# A nanobody against the cell filamentation protein Fic

The surface that the starting nanobody covered on the bacterial cell filamentation protein Fic was largely helical, with aromatic and aliphatic side chains lying beside polar ones. All structures and outcomes here were computed, and none came from an assay.

Target sequence: MRIEDETVWLTQAQMVDLFGRERTVITKHINNIFKEKELVEKSNVHFLHTPISDKPVKFYSLDVIISVGYRVKSQRGTQFRIWANSILKVTY

Starting nanobody: QVQLQESGGGLVQPGGSLRLSCAASGDISDIFAMGWYRQSPGKQRELVATIFSGGLTLHVYSVKGRFTISRENAKNAWYLQMNSLKPEDTGVYYCHALDDNGRFSWGQGTQVTVSS

Co-folded model of the target and the binder:
């Protein structure tokens, strides 16, 4: 009943901007998350069509974003982890 | 520690618009993330939108395309532009900030009511 009607989903490019790391680093972490079976790709990746692109855009779940944030070694990664915890405290 | 003050709430008809403002004072250096949360009657407080120090914005799907978070650094203020308002947007809206020291700040809330 406590349900997730609102979710935070980001593209890979948005994660690059958020964490202040190169696309190749972000891609590597995402691939390792699924390779190590920390998260299941089918339920954590969505492809959505947008009005500004004729190709579907890949979006990643909050769980992927948080996991990437725990893997990146950057100041922004640290502050993101603090922010993510604040969302959990408020919601819970 | 940052002190936050919301303004701009009120009563509006469905389809209308409001702009919420959040003014920061006190120790406002090095804010990492700012956000708006809302609490509807009988529900838990929920994230609405966040803006990070690098300018990236996040909006939850229920408000995407209707609400826009923004920041005005010269005034140490940020805003939530709310368009195409619906009755389910009714609630108390809170401004929220996270600084570089891991400290959280909340405003006292401003009421938004969307009703015919």
């Amino acid at each position: 009943m406590r349900i997730e009607d609102e979710t935070v989903w980001l593209t890979q490019a948005q994660m690059v901007d958020l964490f202040g790391r190169e696309r190749t680093v972000i891609t590597k972490h995402i691939n390792n998350i699924f390779k190590e079976k920390e998260l299941v790709e089918k339920s954590n990746v969505h492809f959505l069509h947008t009005p500004i692109s004729d190709k579907p855009v890949k979006f990643y779940s909050l769980d992927v974003i948080i996991s990437v944030g725990y893997r990146v070694k950057s100041q922004r990664g640290t502050q993101f982890r603090i922010w993510a915890n604040s969302i959990l405290k408020v919601t819970y | 520690q940052v002190q936050l003050q919301e303004s701009g709430g009120g009563l509006v008809q469905p389809g209308g618009s409001l702009r919420l403002s959040c003014a920061a004072s006190g120790d406002i250096s090095d804010i990492f993330a700012m956000g708006w949360y809302r609490q509807s009657p009988g529900k838990q407080r929920e994230l609405v939108a966040t803006i990070f120090s690098g300018g990236l914005t996040l909006h939850v799907y229920s408000v995407k395309g209707r609400f826009t978070i923004s920041r005005e650094n010269a005034k140490n203020a940020w805003y939530l532009q709310m368009n195409s308002l619906k009755p389910e947007d009714t609630g108390v809206y809170y401004c929220h900030a996270l600084d570089d020291n891991g400290r959280f700040s909340w405003g006292q809330g401003t009421q938004v009511t969307v009703s015919s």

Numbering runs sequentially along each chain, without an antibody scheme. Each mutant was built on, and compared with, the best design so far, called the baseline. Replaced residues always belong to the binder, and the residues they touch belong to the target.

## The CDR loops on the helical face

The first mutant combined Thr50Ile and Leu56Lys in CDR2. Thr50 had rested on the target's Trp83, while Leu56 had no steady partner. Predicted binding suffered. The complex could not be placed reliably, which left the cause unclear.

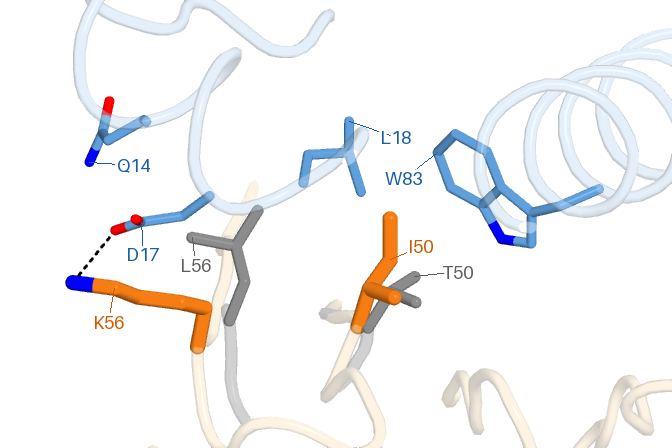
Thr50Ile and Leu56Lys near target Gln14, Asp17, Leu18 and Trp83, with old side chains gray, new ones orange and target residues blue. Dashes in these pictures mark polar contacts in a single prediction; the discussion ignores those that don't recur across predictions.

Phe32Asp in CDR1 came with His96Phe in CDR3. Phe32 had lain against Arg76, Gln79 and Phe80, and His96 made no lasting contact. The predicted advantage went to the baseline. No dependable pose emerged; a small charged group was plausibly a poor substitute for a ring beside Phe80.

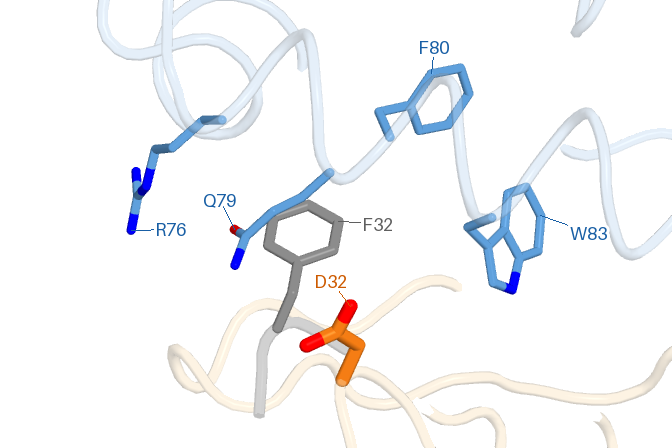
Phe32Asp with target Arg76, Gln79, Phe80 and Trp83.

His96Tyr, Asp99Ser, Asp100Asn and Phe104Gln all altered CDR3. His96 had no stable contact, Asp99 grazed Gln79, the Asp100 backbone hydrogen-bonded to Gln79, and Phe104 covered Ile82 and Ser86. With these replacements, engagement was predicted to be impaired. The pose was uncertain, though polar glutamine may have suited Ile82 poorly.

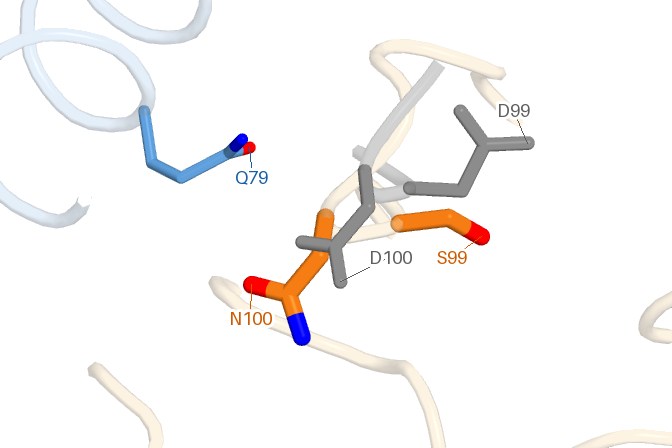
Asp99Ser and Asp100Asn beside target Gln79.

Thr50Trp and Leu56Asn again replaced the threonine on Trp83 and the unpartnered leucine. They left the nanobody a weaker predicted binder. Without a reliable model of the complex, contacts offered no explanation.

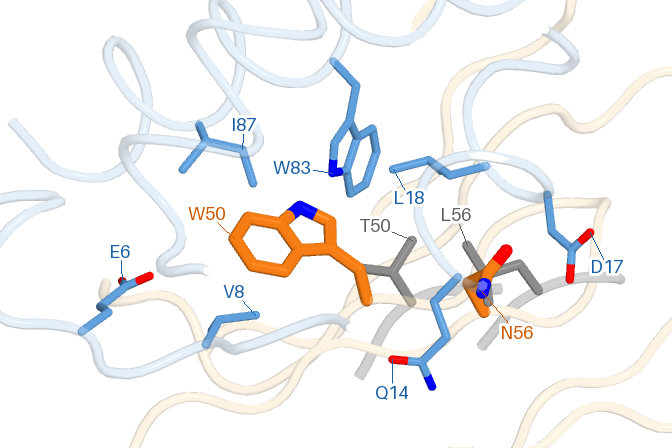
Thr50Trp and Leu56Asn among target residues including Val8, Leu18, Trp83 and Ile87.

## CDR2 and the patch around target Trp83

The next mutant carried Thr50Tyr, Phe52Leu, Leu58Ile and Asp100Leu. The three old CDR2 residues all touched Trp83, Phe52 also met Leu18 and Phe80, and the Asp100 backbone bonded to Gln79. Predicted binding improved greatly, and this became the baseline.

Tyr50 spanned Trp83 and Ile87, Leu52 kept the phenylalanine's partners, and Ile58 reached Val8 and Leu88 as well as Trp83. The Leu100 backbone bonded to both Gln75 and Gln79, and the binder's Phe104 gained Ile87. Wider coverage of the hydrophobic patch probably helped, but no single replacement could be credited.

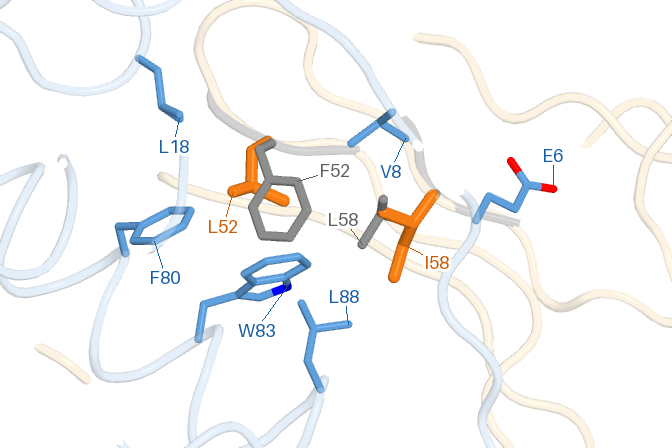
Leu58Ile and Phe52Leu with target Val8, Leu18, Phe80, Trp83 and Leu88, the old binder laid onto the new pose.

Tyr50Thr removed the ring from Trp83 and Ile87, while Asn101Ser changed a CDR3 residue that only brushed Gln75 and Gln79. The prediction favored the baseline by a wide margin and gave no trustworthy pose. Threonine was probably too short to span the same surface, although Ser101 may have contributed.

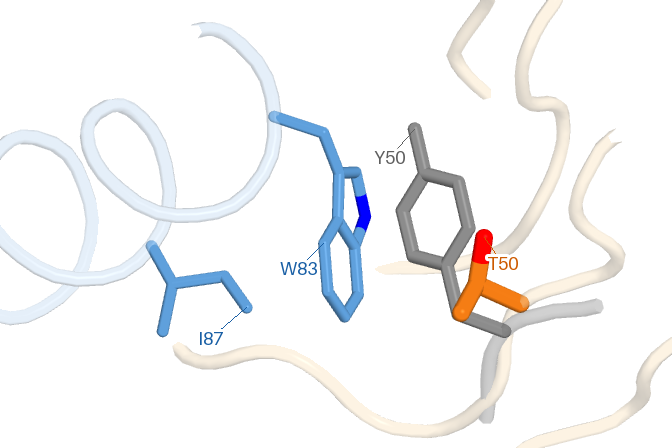
Tyr50Thr beside target Trp83 and Ile87.

## The loops around target Gln79 and Ile82

Phe32Ile was paired with Leu98Gly in CDR3. Phe32 had contacted Leu18, Arg76, Gln79 and Phe80, and Leu98 sat against Gln79, Ile82 and Trp83. Engagement was expected to be severely impaired. The binder found no settled position, perhaps because both replacements took bulk from well-packed sites.

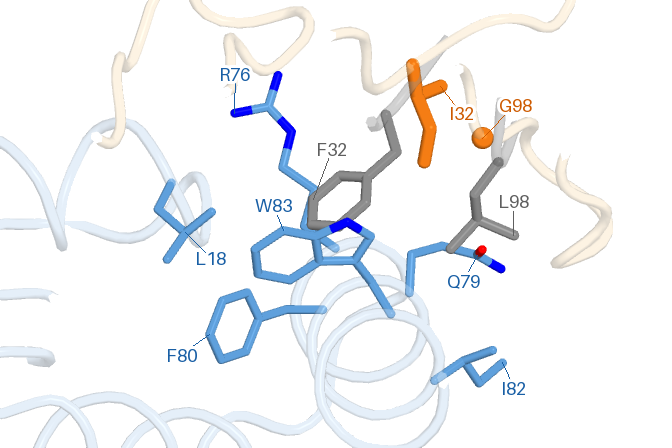
Phe32Ile and Leu98Gly with target Leu18, Arg76, Gln79, Phe80, Ile82 and Trp83.

Thr57Val changed a CDR2 residue that skimmed Val8, and Phe104Ile replaced the ring on Ile82, Ser86 and Ile87. The pair made a much weaker predicted binder, with no convincing pose. Hydrophobicity alone may not have been enough at position 104, where a flat ring covers more helix.

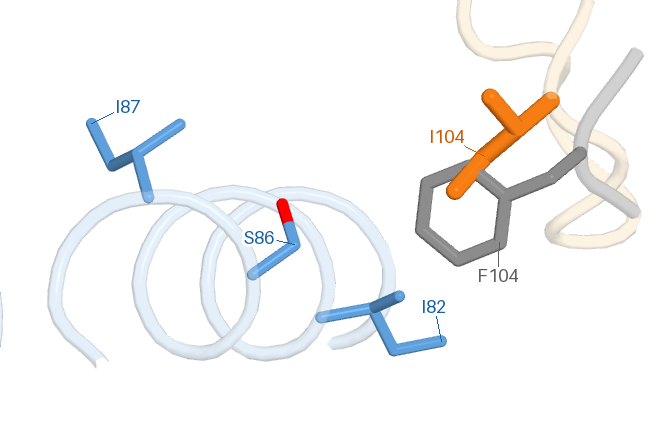
Phe104Ile beside target Ile82, Ser86 and Ile87.

Leu98His and Asp99Gly replaced the leucine against Gln79, Ile82 and Trp83 and its neighbor, which hardly met Gln79. Modelled binding improved, and both entered the baseline. His98 kept the leucine's packing and added a hydrogen bond to Gln79, while Gly99 stayed peripheral. A ring able to both pack and hydrogen-bond plausibly suited this partly polar site, though it was not tested alone.

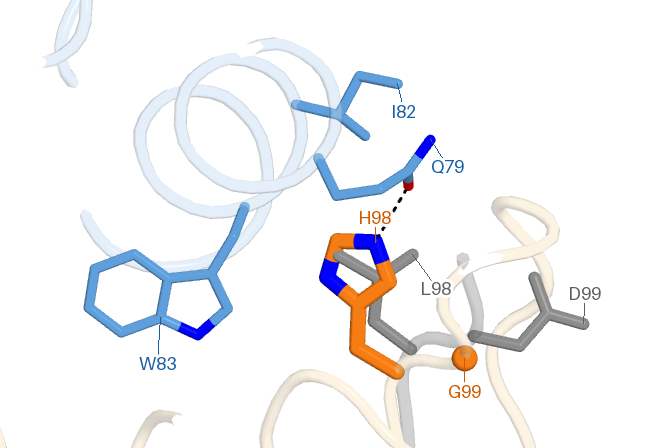
Leu98His and Asp99Gly with target Gln79, Ile82 and Trp83.

## From target Trp83 to the N-terminal loop

Ala33Leu enlarged a CDR1 residue in light contact with Trp83. Alongside it, Ile58Val shortened the side chain that now touched Ile3, Val8, Trp83 and Leu88. The baseline held a large predicted advantage. The mutant's placement was unreliable; crowding at position 33 or a gap at 58 could have been responsible.

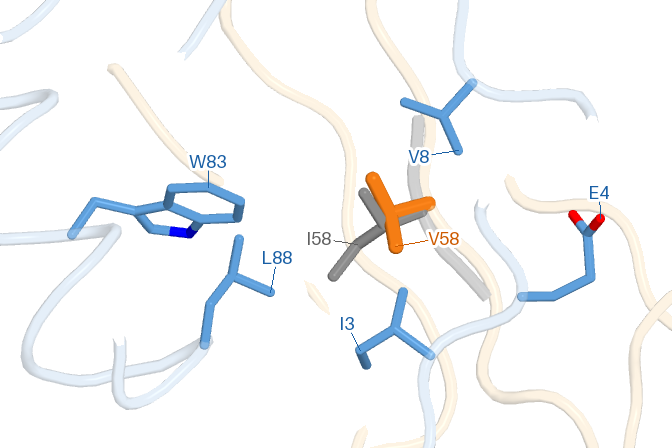
Ile58Val with target Ile3, Val8, Trp83 and Leu88, the mutant laid onto the earlier design's pose.

Ala33Gly, Gly54Asp, Leu100Ile and Phe104Trp were tested together. Ala33 grazed Trp83, and Gly54 in CDR2 grazed Gln14, Asp17 and Leu18. Leu100 lay against Gln75 and Arg76, its backbone bonded to Gln75, and Phe104 covered Ile82, Ser86 and Ile87. Predicted engagement was badly impaired, and no pose could be trusted. Repulsion between binder Asp54 and target Asp17 was one possibility among several.

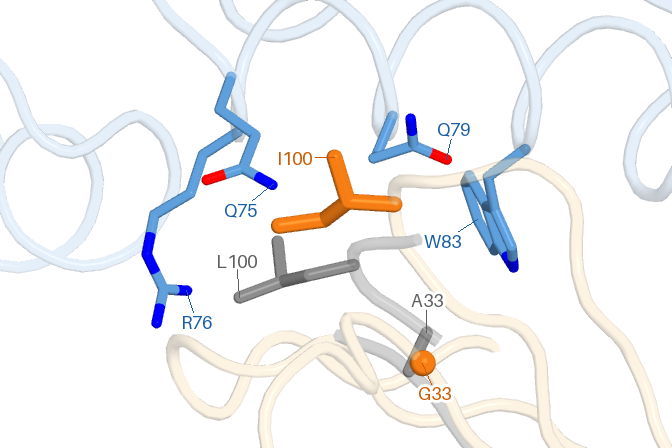
Leu100Ile and Ala33Gly with target Gln75, Arg76, Gln79 and Trp83, the mutant laid onto the earlier design's pose.

Leu56Ile came with Gly99Asn. Leu56 had by now settled against Val8, Leu10 and Ile65, while Gly99 lay at the fringe of Gln79. The result was a weaker predicted binder.

Ile56 kept Leu10 but traded Val8 and Ile65 for Gln14 and Leu18, and Asn99 remained marginal. Binder Leu100 gained packing on Gln79, but Leu47 lost target Met1, Ile58 lost Ile3, and His59 lost its backbone hydrogen bond to Glu4. Branching close to the backbone may have shifted CDR2 away from the target's N-terminal loop.

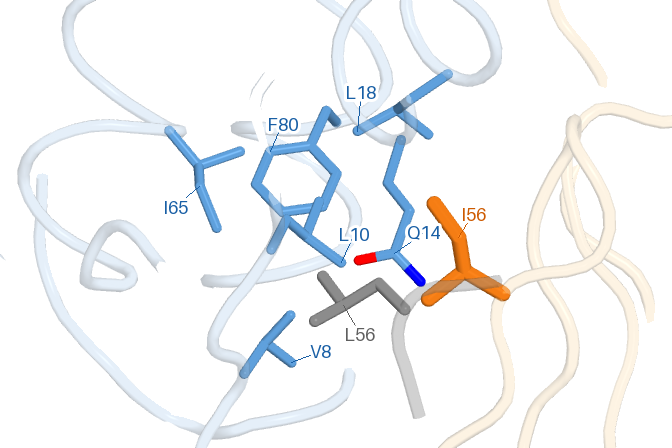
Leu56Ile with target Val8, Leu10, Gln14, Leu18 and Ile65.

Leu56Met and Gly99Asp replaced the same leucine on Val8, Leu10 and Ile65 and the same glycine near Gln79. Computed binding improved, and the mutant became the baseline. Met56 held Leu10 and Ile65 but not Val8, and the restored Asp99 only brushed Gln79. Flexible, unbranched methionine may have fitted more easily, but the contacts did not explain the gain.

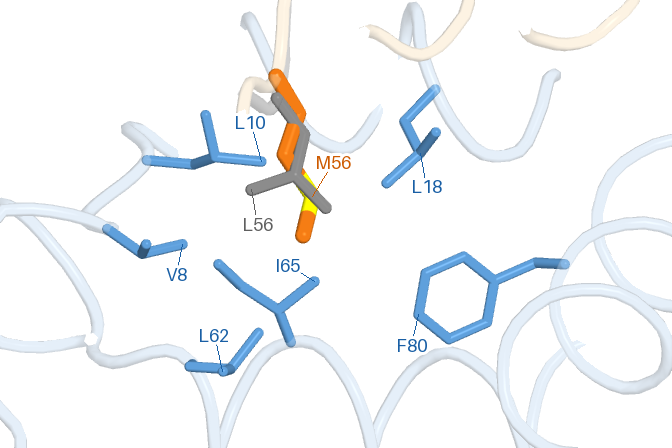
Leu56Met with target Val8, Leu10, Leu62 and Ile65.

## CDR1 and CDR2 over the hydrophobic center

Another mutant combined Phe32Tyr, Tyr50Trp, Gly54Ser and Ile58Glu. Phe32 had touched Leu18, Arg76, Gln79 and Phe80, and Tyr50 had touched Trp83 and Ile87. Gly54 skimmed Asp17, and Ile58 sat among Ile3, Val8, Trp83 and Leu88. The predicted advantage lay heavily with the baseline, and the pose was unresolved. Burying a charge at position 58 was a likely cost, though the other replacements may have added to it.

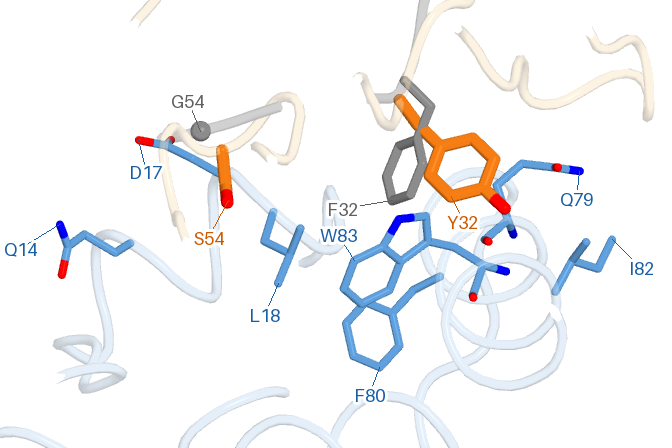
Phe32Tyr and Gly54Ser near target Asp17, Leu18, Gln79 and Phe80, the mutant laid onto the earlier design's pose.

Ala33Gly and Tyr50Leu trimmed a methyl group near Trp83 and the ring on Trp83 and Ile87. Engagement was predicted to fall sharply. No clear binding mode appeared; leucine may have lacked tyrosine's reach, or glycine may have loosened CDR1.

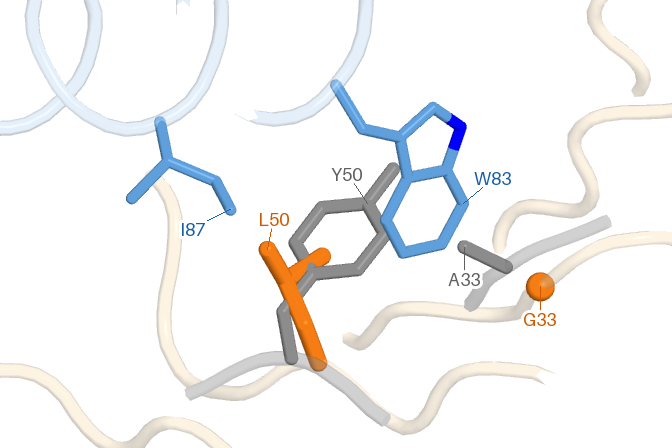
Tyr50Leu and Ala33Gly beside target Trp83 and Ile87.

Tyr50Asn and Ile58Pro replaced the ring on Trp83 and Ile87 and the isoleucine among Ile3, Val8, Trp83 and Leu88. They left a far weaker predicted binder.

Asn50 hydrogen-bonded to Trp83, Pro58 touched only Trp83, and binder Leu100 gained Arg76. However, binder Leu47 lost target Met1, Met56 lost Ile65, and the backbone bond from His59 to Glu4 disappeared. The new hydrogen bond apparently could not repay the lost packing, and proline may have distorted the strand.

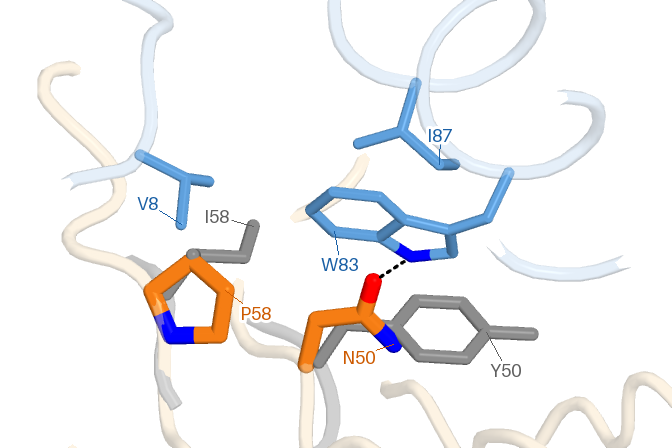
Tyr50Asn and Ile58Pro with target Val8, Trp83 and Ile87, the old binder laid onto the new pose.

## The whole interface

The best design was the baseline set by Leu56Met and Gly99Asp. Relative to the start, it carried Thr50Tyr, Phe52Leu, Leu56Met, Leu58Ile, Leu98His and Asp100Leu. Its predicted binding was far better, and its interface was modelled with confidence.

Final nanobody: QVQLQESGGGLVQPGGSLRLSCAASGDISDIFAMGWYRQSPGKQRELVAYILSGGMTIHVYSVKGRFTISRENAKNAWYLQMNSLKPEDTGVYYCHAHDLNGRFSWGQGTQVTVSS

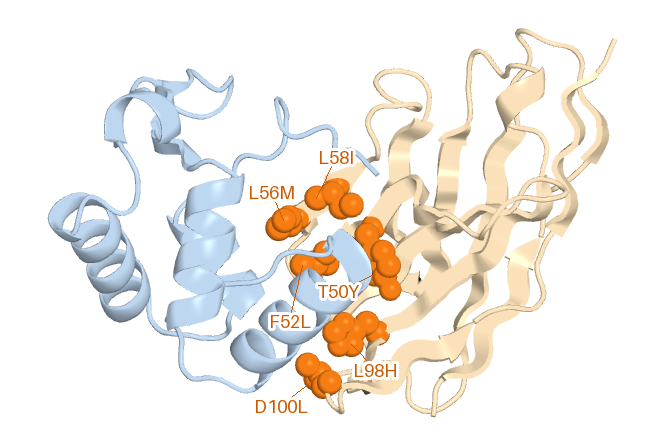
The final complex, with the target pale blue, the binder pale orange and side chains that differ from the start as orange spheres.

The predictions favored broad hydrophobic coverage around the target's Trp83, with tyrosine at binder position 50, leucine at 52 and isoleucine at 58. Methionine at 56 extended it to target Leu10 and Ile65, flanked by phenylalanines at 32, on Phe80, and at 104, on Ile82 and Ile87.

The polar rim was best served by hydrogen bonds: from binder His98 and the Leu100 and Gly102 backbones to target Gln79, and from binder Ser53 to Arg76. Along the target's N-terminal loop, binder His59 and Tyr61 made backbone bonds to Glu4 and Arg2, and Lys64 formed a salt bridge with Glu6.

Because replacements always came in groups, individual preferences remain inferences. The predictions argued against giving up the rings at 32, 50 or 104, putting a shorter or charged residue at 58, stripping the side chain from 98, or disturbing the contacts with the target's N-terminal loop.